The target is holo-[acyl-carrier-protein] synthase from Clostridia.

Target sequence: MIIGVGVDTVEISRIEQSIQIEHFIHSVFTEGEIKNEHGNRAEYYATRFACKEAVFKALNRKLDFRTIETLNHEDGSPYVVNRYDVKNILISITTEAGLATAFCVIEN

Starting nanobody, numbered sequentially along the chain: EVQLVESGGGLVQTGDSLRLSCAASGSTFSFFLMAWFRQAPGKQRELVARVFIDGVTNYADFAKVRFTISRDTAKQTVYLQMSSLRPEDTAVYYCAVESVRADYWGQGTQVTVSS

Modelled complex:
């Protein structure tokens, strides 16, 4: 049963500015997400930030950013490390026209 | 929309202490960075101090000894405790916050230190 949905869009250029600030990456992203970094750097962190916001909205909870961790399966698809009392956390991400968008569905 | 409300400025004497406050209202996201800047007449705006969401702080060299930044995440409020104030600390002090989506600035609060 779907118990929550969330969507978020973030400007990649805003993330590009933020990653120039010393400590931004470490204050927002998990060590696992940092180790998982790949592709265009601003684009990568924009997708992970959008994931965090989408999950917060789907849970309807405001949490520390580092409590949400999004990694990749071998096939490249994203997944959220499920540390919540829910059955499934499903995530999808895309980038287009300078935006990163994440969509989250929570099942229980 | 994010709103920043600064308070605590005013006219004080050399050697006095003053505590600035800035309350941020916003319901949908956290600020990863909260900061104080100042601008003296005829000078460029300069960083005084900043504090990240994880509590890590950075200070300008002139502020390291005399000023302390702190934040109350539950109230979304940032503070600047200023001690041993000097006439050269006279400036408009601005609260700034960043949520990744945009930078937000307060209107500024005047601090005037008389000799």
């Amino acid at each position: 049963m779907i118990i929550g949905v969330g969507v978020d869009t973030v400007e990649i250029s805003r993330i590009e500015q933020s990653i120039q600030i010393e400590h931004f990456i470490h204050s927002v992203f998990t060590e696992g997400e940092i180790k998982n970094e790949h592709g265009n750097r601003a684009e990568y962190y924009a997708t992970r930030f959008a994931c965090k916001e989408a999950v917060f909205k789907a849970l309807n909870r405001k949490l520390d950013f580092r409590t949400i961790e999004t990694l990749n399966h071998e096939d490249g698809s994203p997944y959220v490390v499920n540390r919540y009392d829910v059955k499934n956390i499903l995530i999808s991400i895309t980038t287009e026209a300078g935006l990163a968008t994440a969509f989250c569905v929570i099942e229980n | 929309e994010v709103q920043l409300v600064e308070s605590g400025g005013g006219l004080v004497q050399t050697g006095d202490s003053l505590r600035l406050s800035c309350a941020a209202s916003g319901s949908t996201f956290s600020f990863f960075l909260m900061a104080w800047f100042r601008q003296a007449p005829g000078k460029q705006r300069e960083l005084v101090a900043r504090v990240f969401i994880d509590g890590v702080t950075n200070y300008a060299d002139f502020a390291k000894v005399r000023f302390t930044i702190s934040r109350d995440t539950a109230k979304q409020t940032v503070y600047l405790q200023m001690s041993s104030l000097r006439p050269e600390d006279t400036a408009v002090y601005y609260c700034a916050v960043e949520s990744v989506r945009a930078d937000y600035w307060g209107q500024g609060t005047q601090v005037t230190v008389s000799s």

All structures and binding effects described here are computed predictions, not measurements.

What does R50K, in CDR2, do to the starting design? Predicted affinity falls. The binder's R50 only grazes target I21, yet with lysine the model cannot place the nanobody reliably. So faint a contact does not explain the loss, and the starting design remains the current lead.

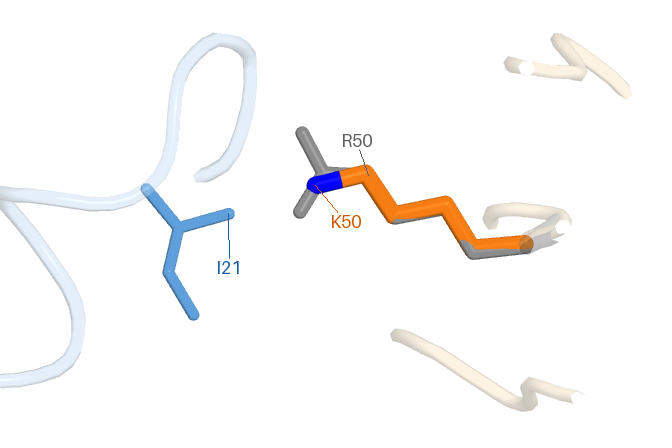
R50K overlaid on the earlier pose near target I21, with the old side chain gray, the new one orange and target residues blue. The close-ups each come from a single predicted structure, whose polar contacts are dashed; the text follows the consensus of the predictions, so the two can differ.

How does D54Y, also in CDR2, fare? It comes out far behind in the prediction. The binder's D54 hydrogen-bonds to target H23 and rests against H23 and S27, while the variant has no dependable pose. A bulky ring probably cannot replace a short carboxylate in this polar spot.

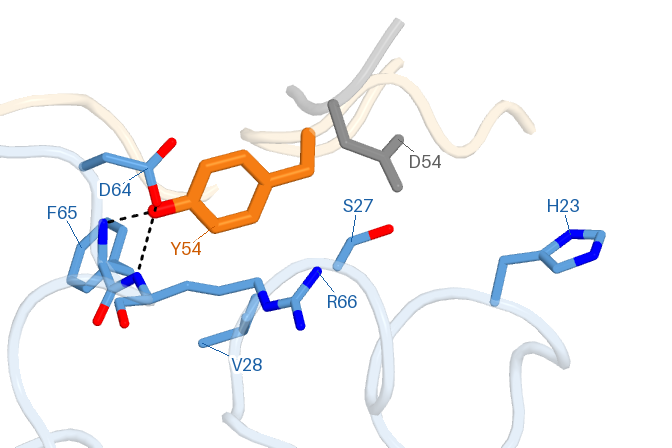
D54Y with target H23, S27, V28, D64, F65 and R66.

What happens when I53N in CDR2 joins D103Y in CDR3? Predicted affinity is about the same, and neither is kept. The binder's I53 lies against target S27 and F65; asparagine gives up F65 but hydrogen-bonds to S27, including its backbone. Tyrosine at 103 trades a salt bridge with target R14 for a light touch, and the binder's F32 gains contact with target V28. These gains and losses may cancel.

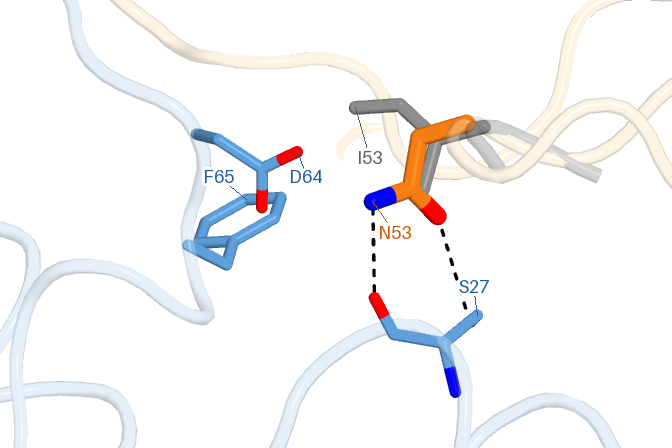
I53N with target S27, D64 and F65.

What is the effect of F32T in CDR1? The variant comes out behind in the prediction. The binder's F32 nestles against target S18, I21 and F24, and with threonine the binding position becomes uncertain. The smaller side chain likely covers too little of this mostly hydrophobic patch.

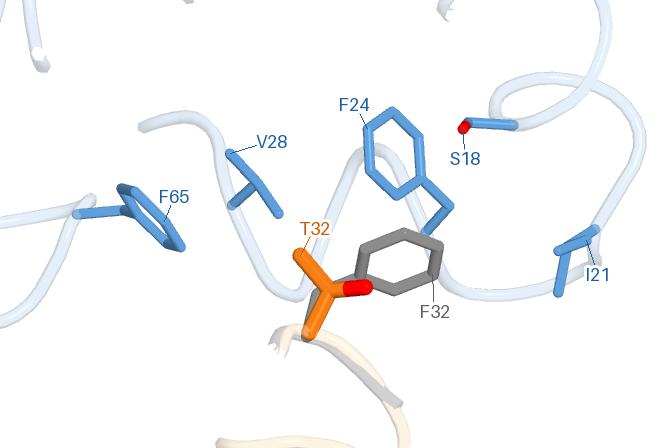
F32T overlaid on the earlier pose, with target S18, I21, F24, V28 and F65.

Where do R101A and A102D, both in CDR3, leave the design? Predicted affinity falls sharply. The binder's R101 forms a salt bridge with target D8 and a hydrogen bond to the backbone of T9, despite lying near the target's positive K57. The binder's A102 just brushes target R14. No clear pose emerges for the variant. Losing the arginine is a plausible cause, though the trial does not separate the substitutions.

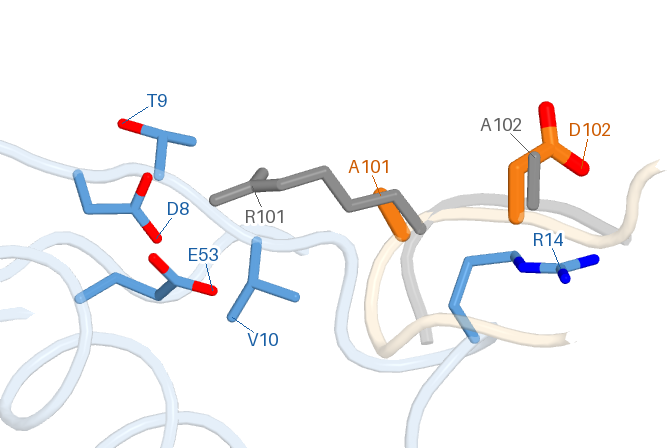
R101A and A102D overlaid on the earlier pose, with target D8, T9, V10, R14 and E53.

How does the binder respond to S27D in CDR1 together with R101S? It falls behind in the prediction. The binder's S27 has only marginal contact with target K62, and the variant cannot be positioned with confidence. Serine at 101 lacks the charge and reach to pair with target D8, which may account for the loss, but S27D could contribute.

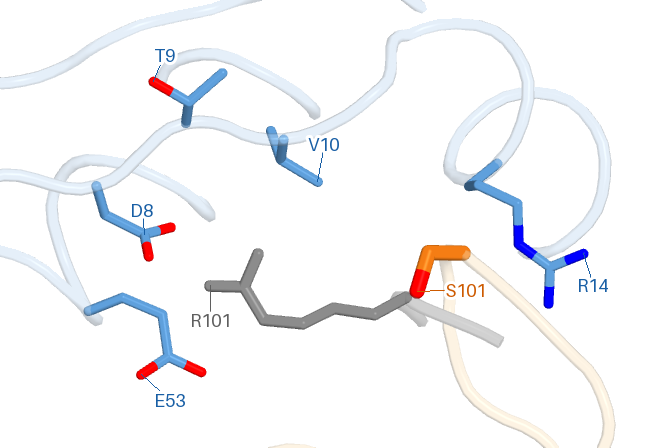
R101S overlaid on the earlier pose, with target D8, T9, V10, R14 and E53.

What follows from I53L? Predicted affinity drops. Isoleucine fits against target S27 and F65, whereas leucine yields no reliable complex. The two are similarly hydrophobic but branch differently, so shape may matter here. Asparagine, tolerated alongside D103Y, offers hydrogen bonds that leucine cannot.

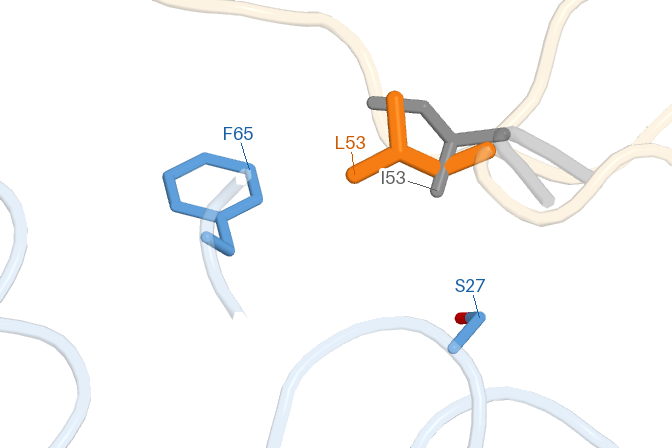
I53L with target S27 and F65.

What does S27G do in the binder's CDR1? The prediction is essentially unchanged, and the substitution is not kept. The faint contact with target K62 disappears, as does the closeness of the binder's R101 to target K57. This serine appears to contribute little.

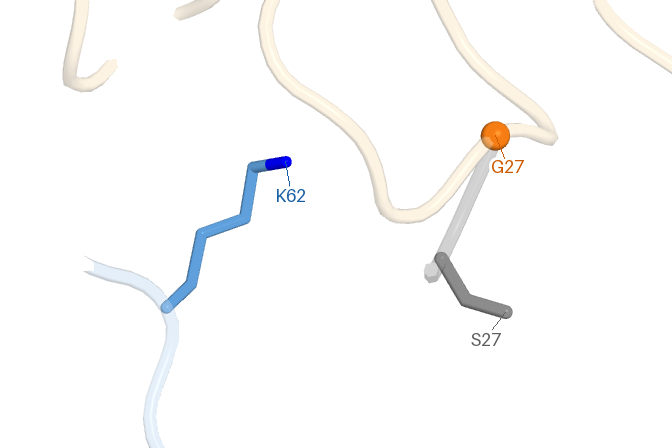
The binder's S27G with target K62.

How does E98P in CDR3 fare when paired with R101S? The pair comes out behind in the prediction. The binder's E98 skims target I21, R101 holds target D8 and T9, and without them the pose is unresolved. Another loss involving R101 suggests that the arginine matters, although proline may also distort the loop.

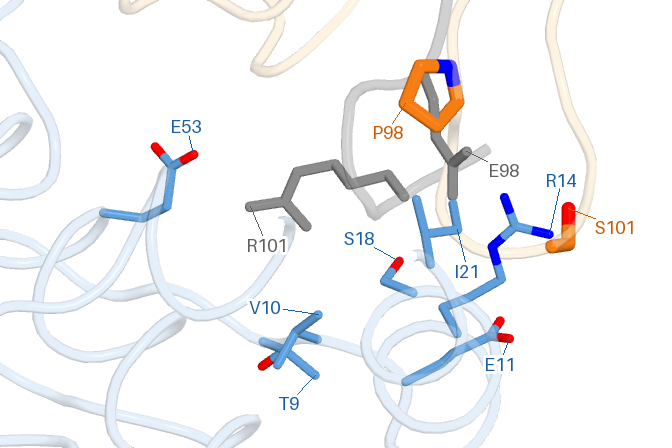
R101S and E98P overlaid on the earlier pose, with target T9, V10, E11, R14, S18, I21 and E53.

What comes of combining F29L in CDR1 with D103E? Predicted affinity declines. The binder's F29 lightly touches target E53 and K62, and D103 pairs with target R14; the variant has no trustworthy placement. Glutamate keeps the charge, and an earlier variant loses this salt bridge without a net cost, so the contacts do not reveal which substitution is responsible.

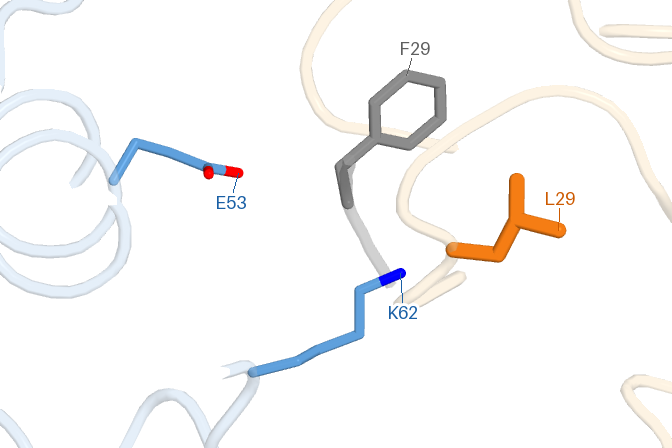
F29L overlaid on the earlier pose, with target E53 and K62.

What about G26S in CDR1 with S99P in CDR3? The prediction puts the variant behind. Neither original residue contacts the target consistently, yet the model no longer settles on a pose. Both substitutions restrict the backbone, so altered loop shape is a possible cause.

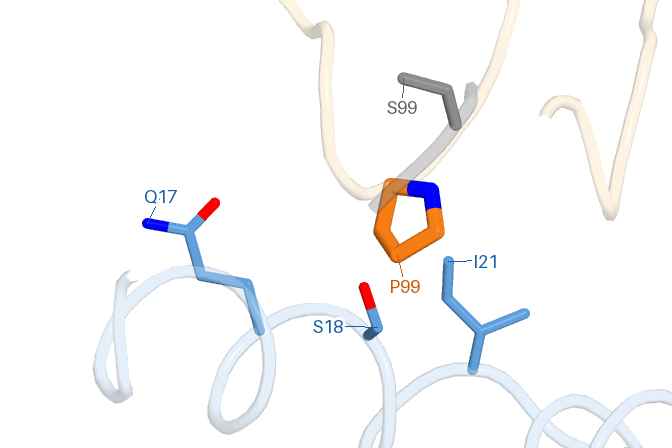
S99P overlaid on the earlier pose, with target Q17, S18 and I21.

How does N58D in CDR2 compare with the current lead? It comes out ahead in the prediction. Neither asparagine nor aspartate makes lasting contact with the target, so direct contacts do not explain the gain. N58D is carried forward, and this variant becomes the current lead.

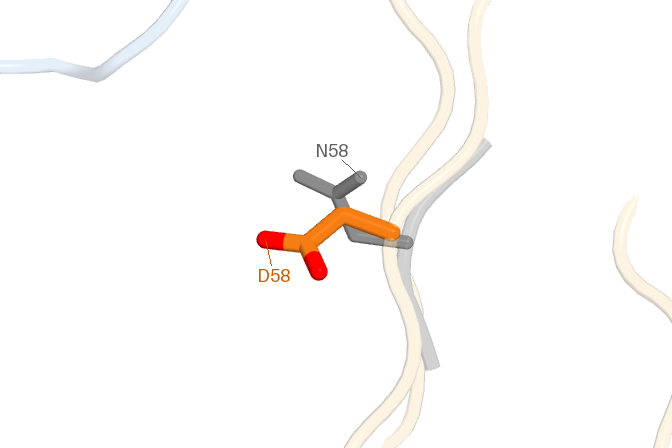
N58D, with no target residue close enough to be drawn.

What does E98K do on this background? Predicted affinity falls steeply. The binder's E98 makes only glancing contact with target I21, and reversing its charge leaves the complex poorly defined. That small contact does not account for so large a drop.

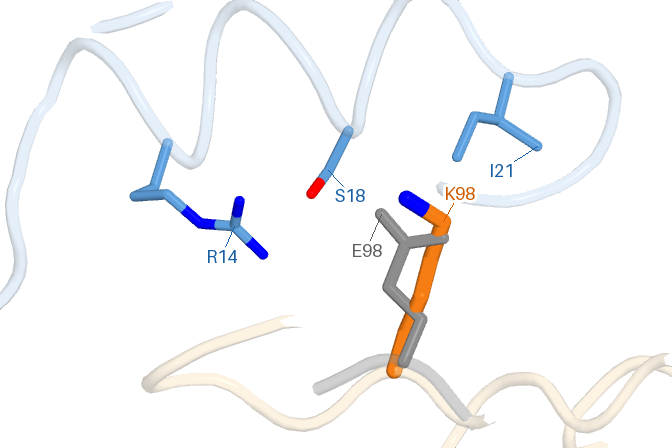
E98K overlaid on the earlier pose, with target R14, S18 and I21.

How does R50K fare with N58D present? It comes out far behind in the prediction. The binder's R50 now grazes target E22 as well as I21, and lysine again gives no reliable pose. Since both keep a positive charge, arginine's reach or its broad hydrogen-bonding tip may be what counts.

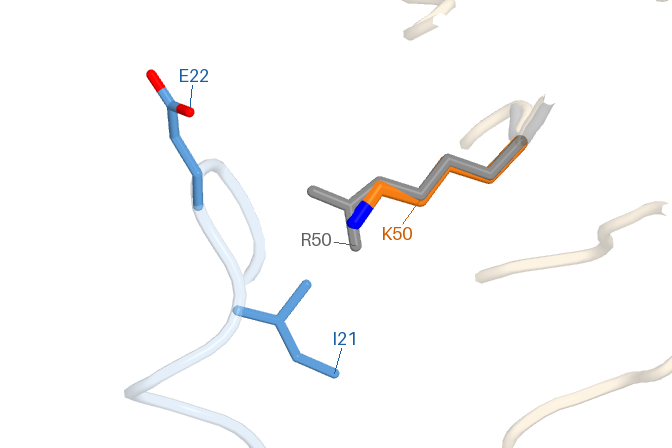
R50K overlaid on the earlier pose, with target I21 and E22.

What is the result of T28D in CDR1? Predicted affinity holds about level, so the current lead stays. In that design the binder's T28 makes a backbone hydrogen bond to target K62. Aspartate only brushes this lysine despite their opposite charges, while the binder's F32 picks up contact with target S18, perhaps in compensation.

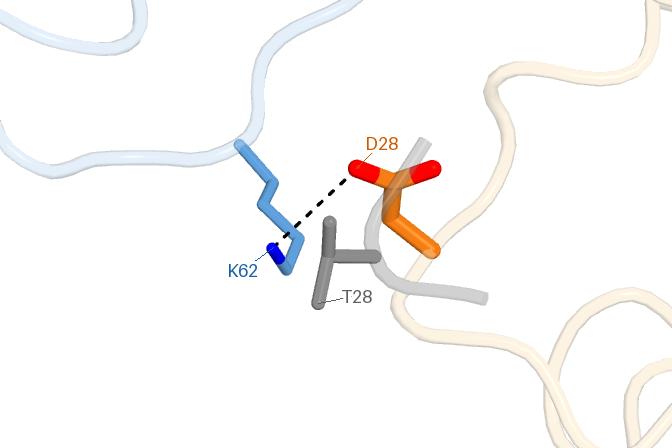
T28D with target K62.

What happens with R101P? Predicted affinity falls a long way. Proline cannot reproduce arginine's salt bridge to target D8 or its hydrogen bond to the T9 backbone, and no convincing pose remains. This trial isolates position 101 and agrees with the earlier losses there, though proline's rigidity may add to the cost.

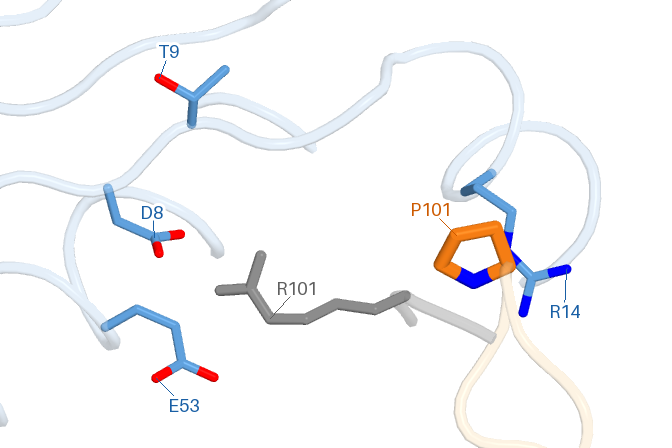
R101P overlaid on the earlier pose, with target D8, T9, R14 and E53.

How does S99G affect the design? The variant trails in the prediction. In the current lead, the binder's S99 makes a backbone hydrogen bond to target R14; with glycine the placement is uncertain. Glycine loosens a backbone and proline constrains it, so the losses with both hint that serine supports a useful CDR3 shape.

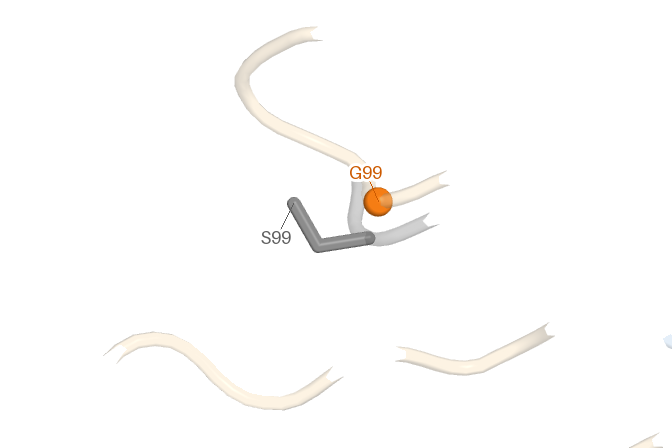
S99G, with no target residue close enough to be drawn.

What do F29Y and E98K do together? Predicted affinity rises sharply, and both are kept. Tyrosine at 29 makes no consistent target contact, giving up phenylalanine's light touch on E53 and K62. Lysine at 98 lies against target I21, probably through its hydrocarbon stem, and the binder's F32 gains contact with target S18. E98K alone comes out far behind on the same background, so its effect depends on position 29, in a way the contacts do not explain. F29Y is never tried alone, so the credit belongs to the pair.

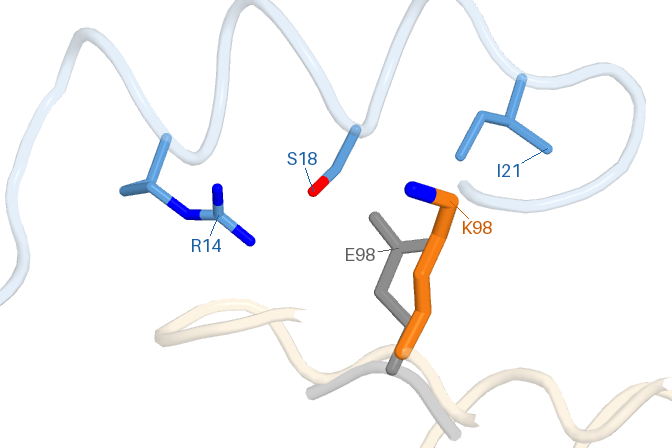
E98K with target R14, S18 and I21.

The best design overall carries F29Y, N58D and E98K. It comes out far ahead of the start in the prediction, with a moderately confident modelled interface.

Final sequence: EVQLVESGGGLVQTGDSLRLSCAASGSTYSFFLMAWFRQAPGKQRELVARVFIDGVTDYADFAKVRFTISRDTAKQTVYLQMSSLRPEDTAVYYCAVKSVRADYWGQGTQVTVSS

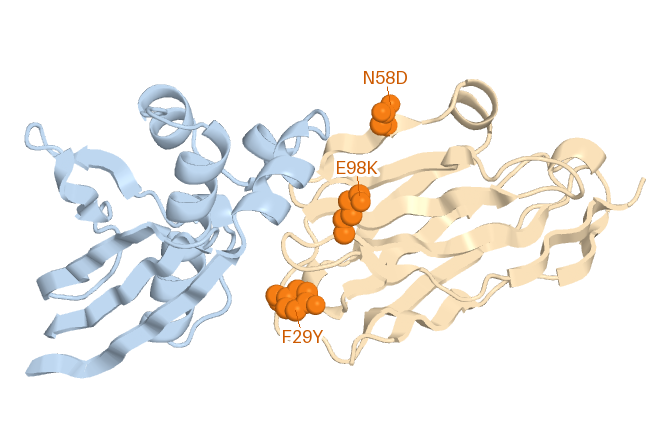
The final complex, with the target pale blue, the binder pale orange and side chains that differ from the start as orange spheres.

The predictions favor a binder that combines hydrophobic cover with well-placed polar groups. An aromatic F32 suits target S18, I21 and F24, while the binder's nonpolar V100 meets target I15, F24 and F49. Around target H23 and S27, the favored CDR2 keeps aromatic F52, branched I53, a short hydrogen-bonding D54 and V56, with the binder's I53 and S30 also contacting target F65. In CDR3, the long, positive R101 engages target D8 and T9. Target R14 is held by backbone hydrogen bonds from binder positions 99 to 101 and by a salt bridge with D103, which may be less essential.

The predictions also favor keeping R50, aspartate at 58, and lysine at 98 when tyrosine occupies 29. They argue against replacing R101, putting threonine at 32, tyrosine at 54 or glycine at 99, and assuming that conservative substitutions such as R50K and I53L are harmless.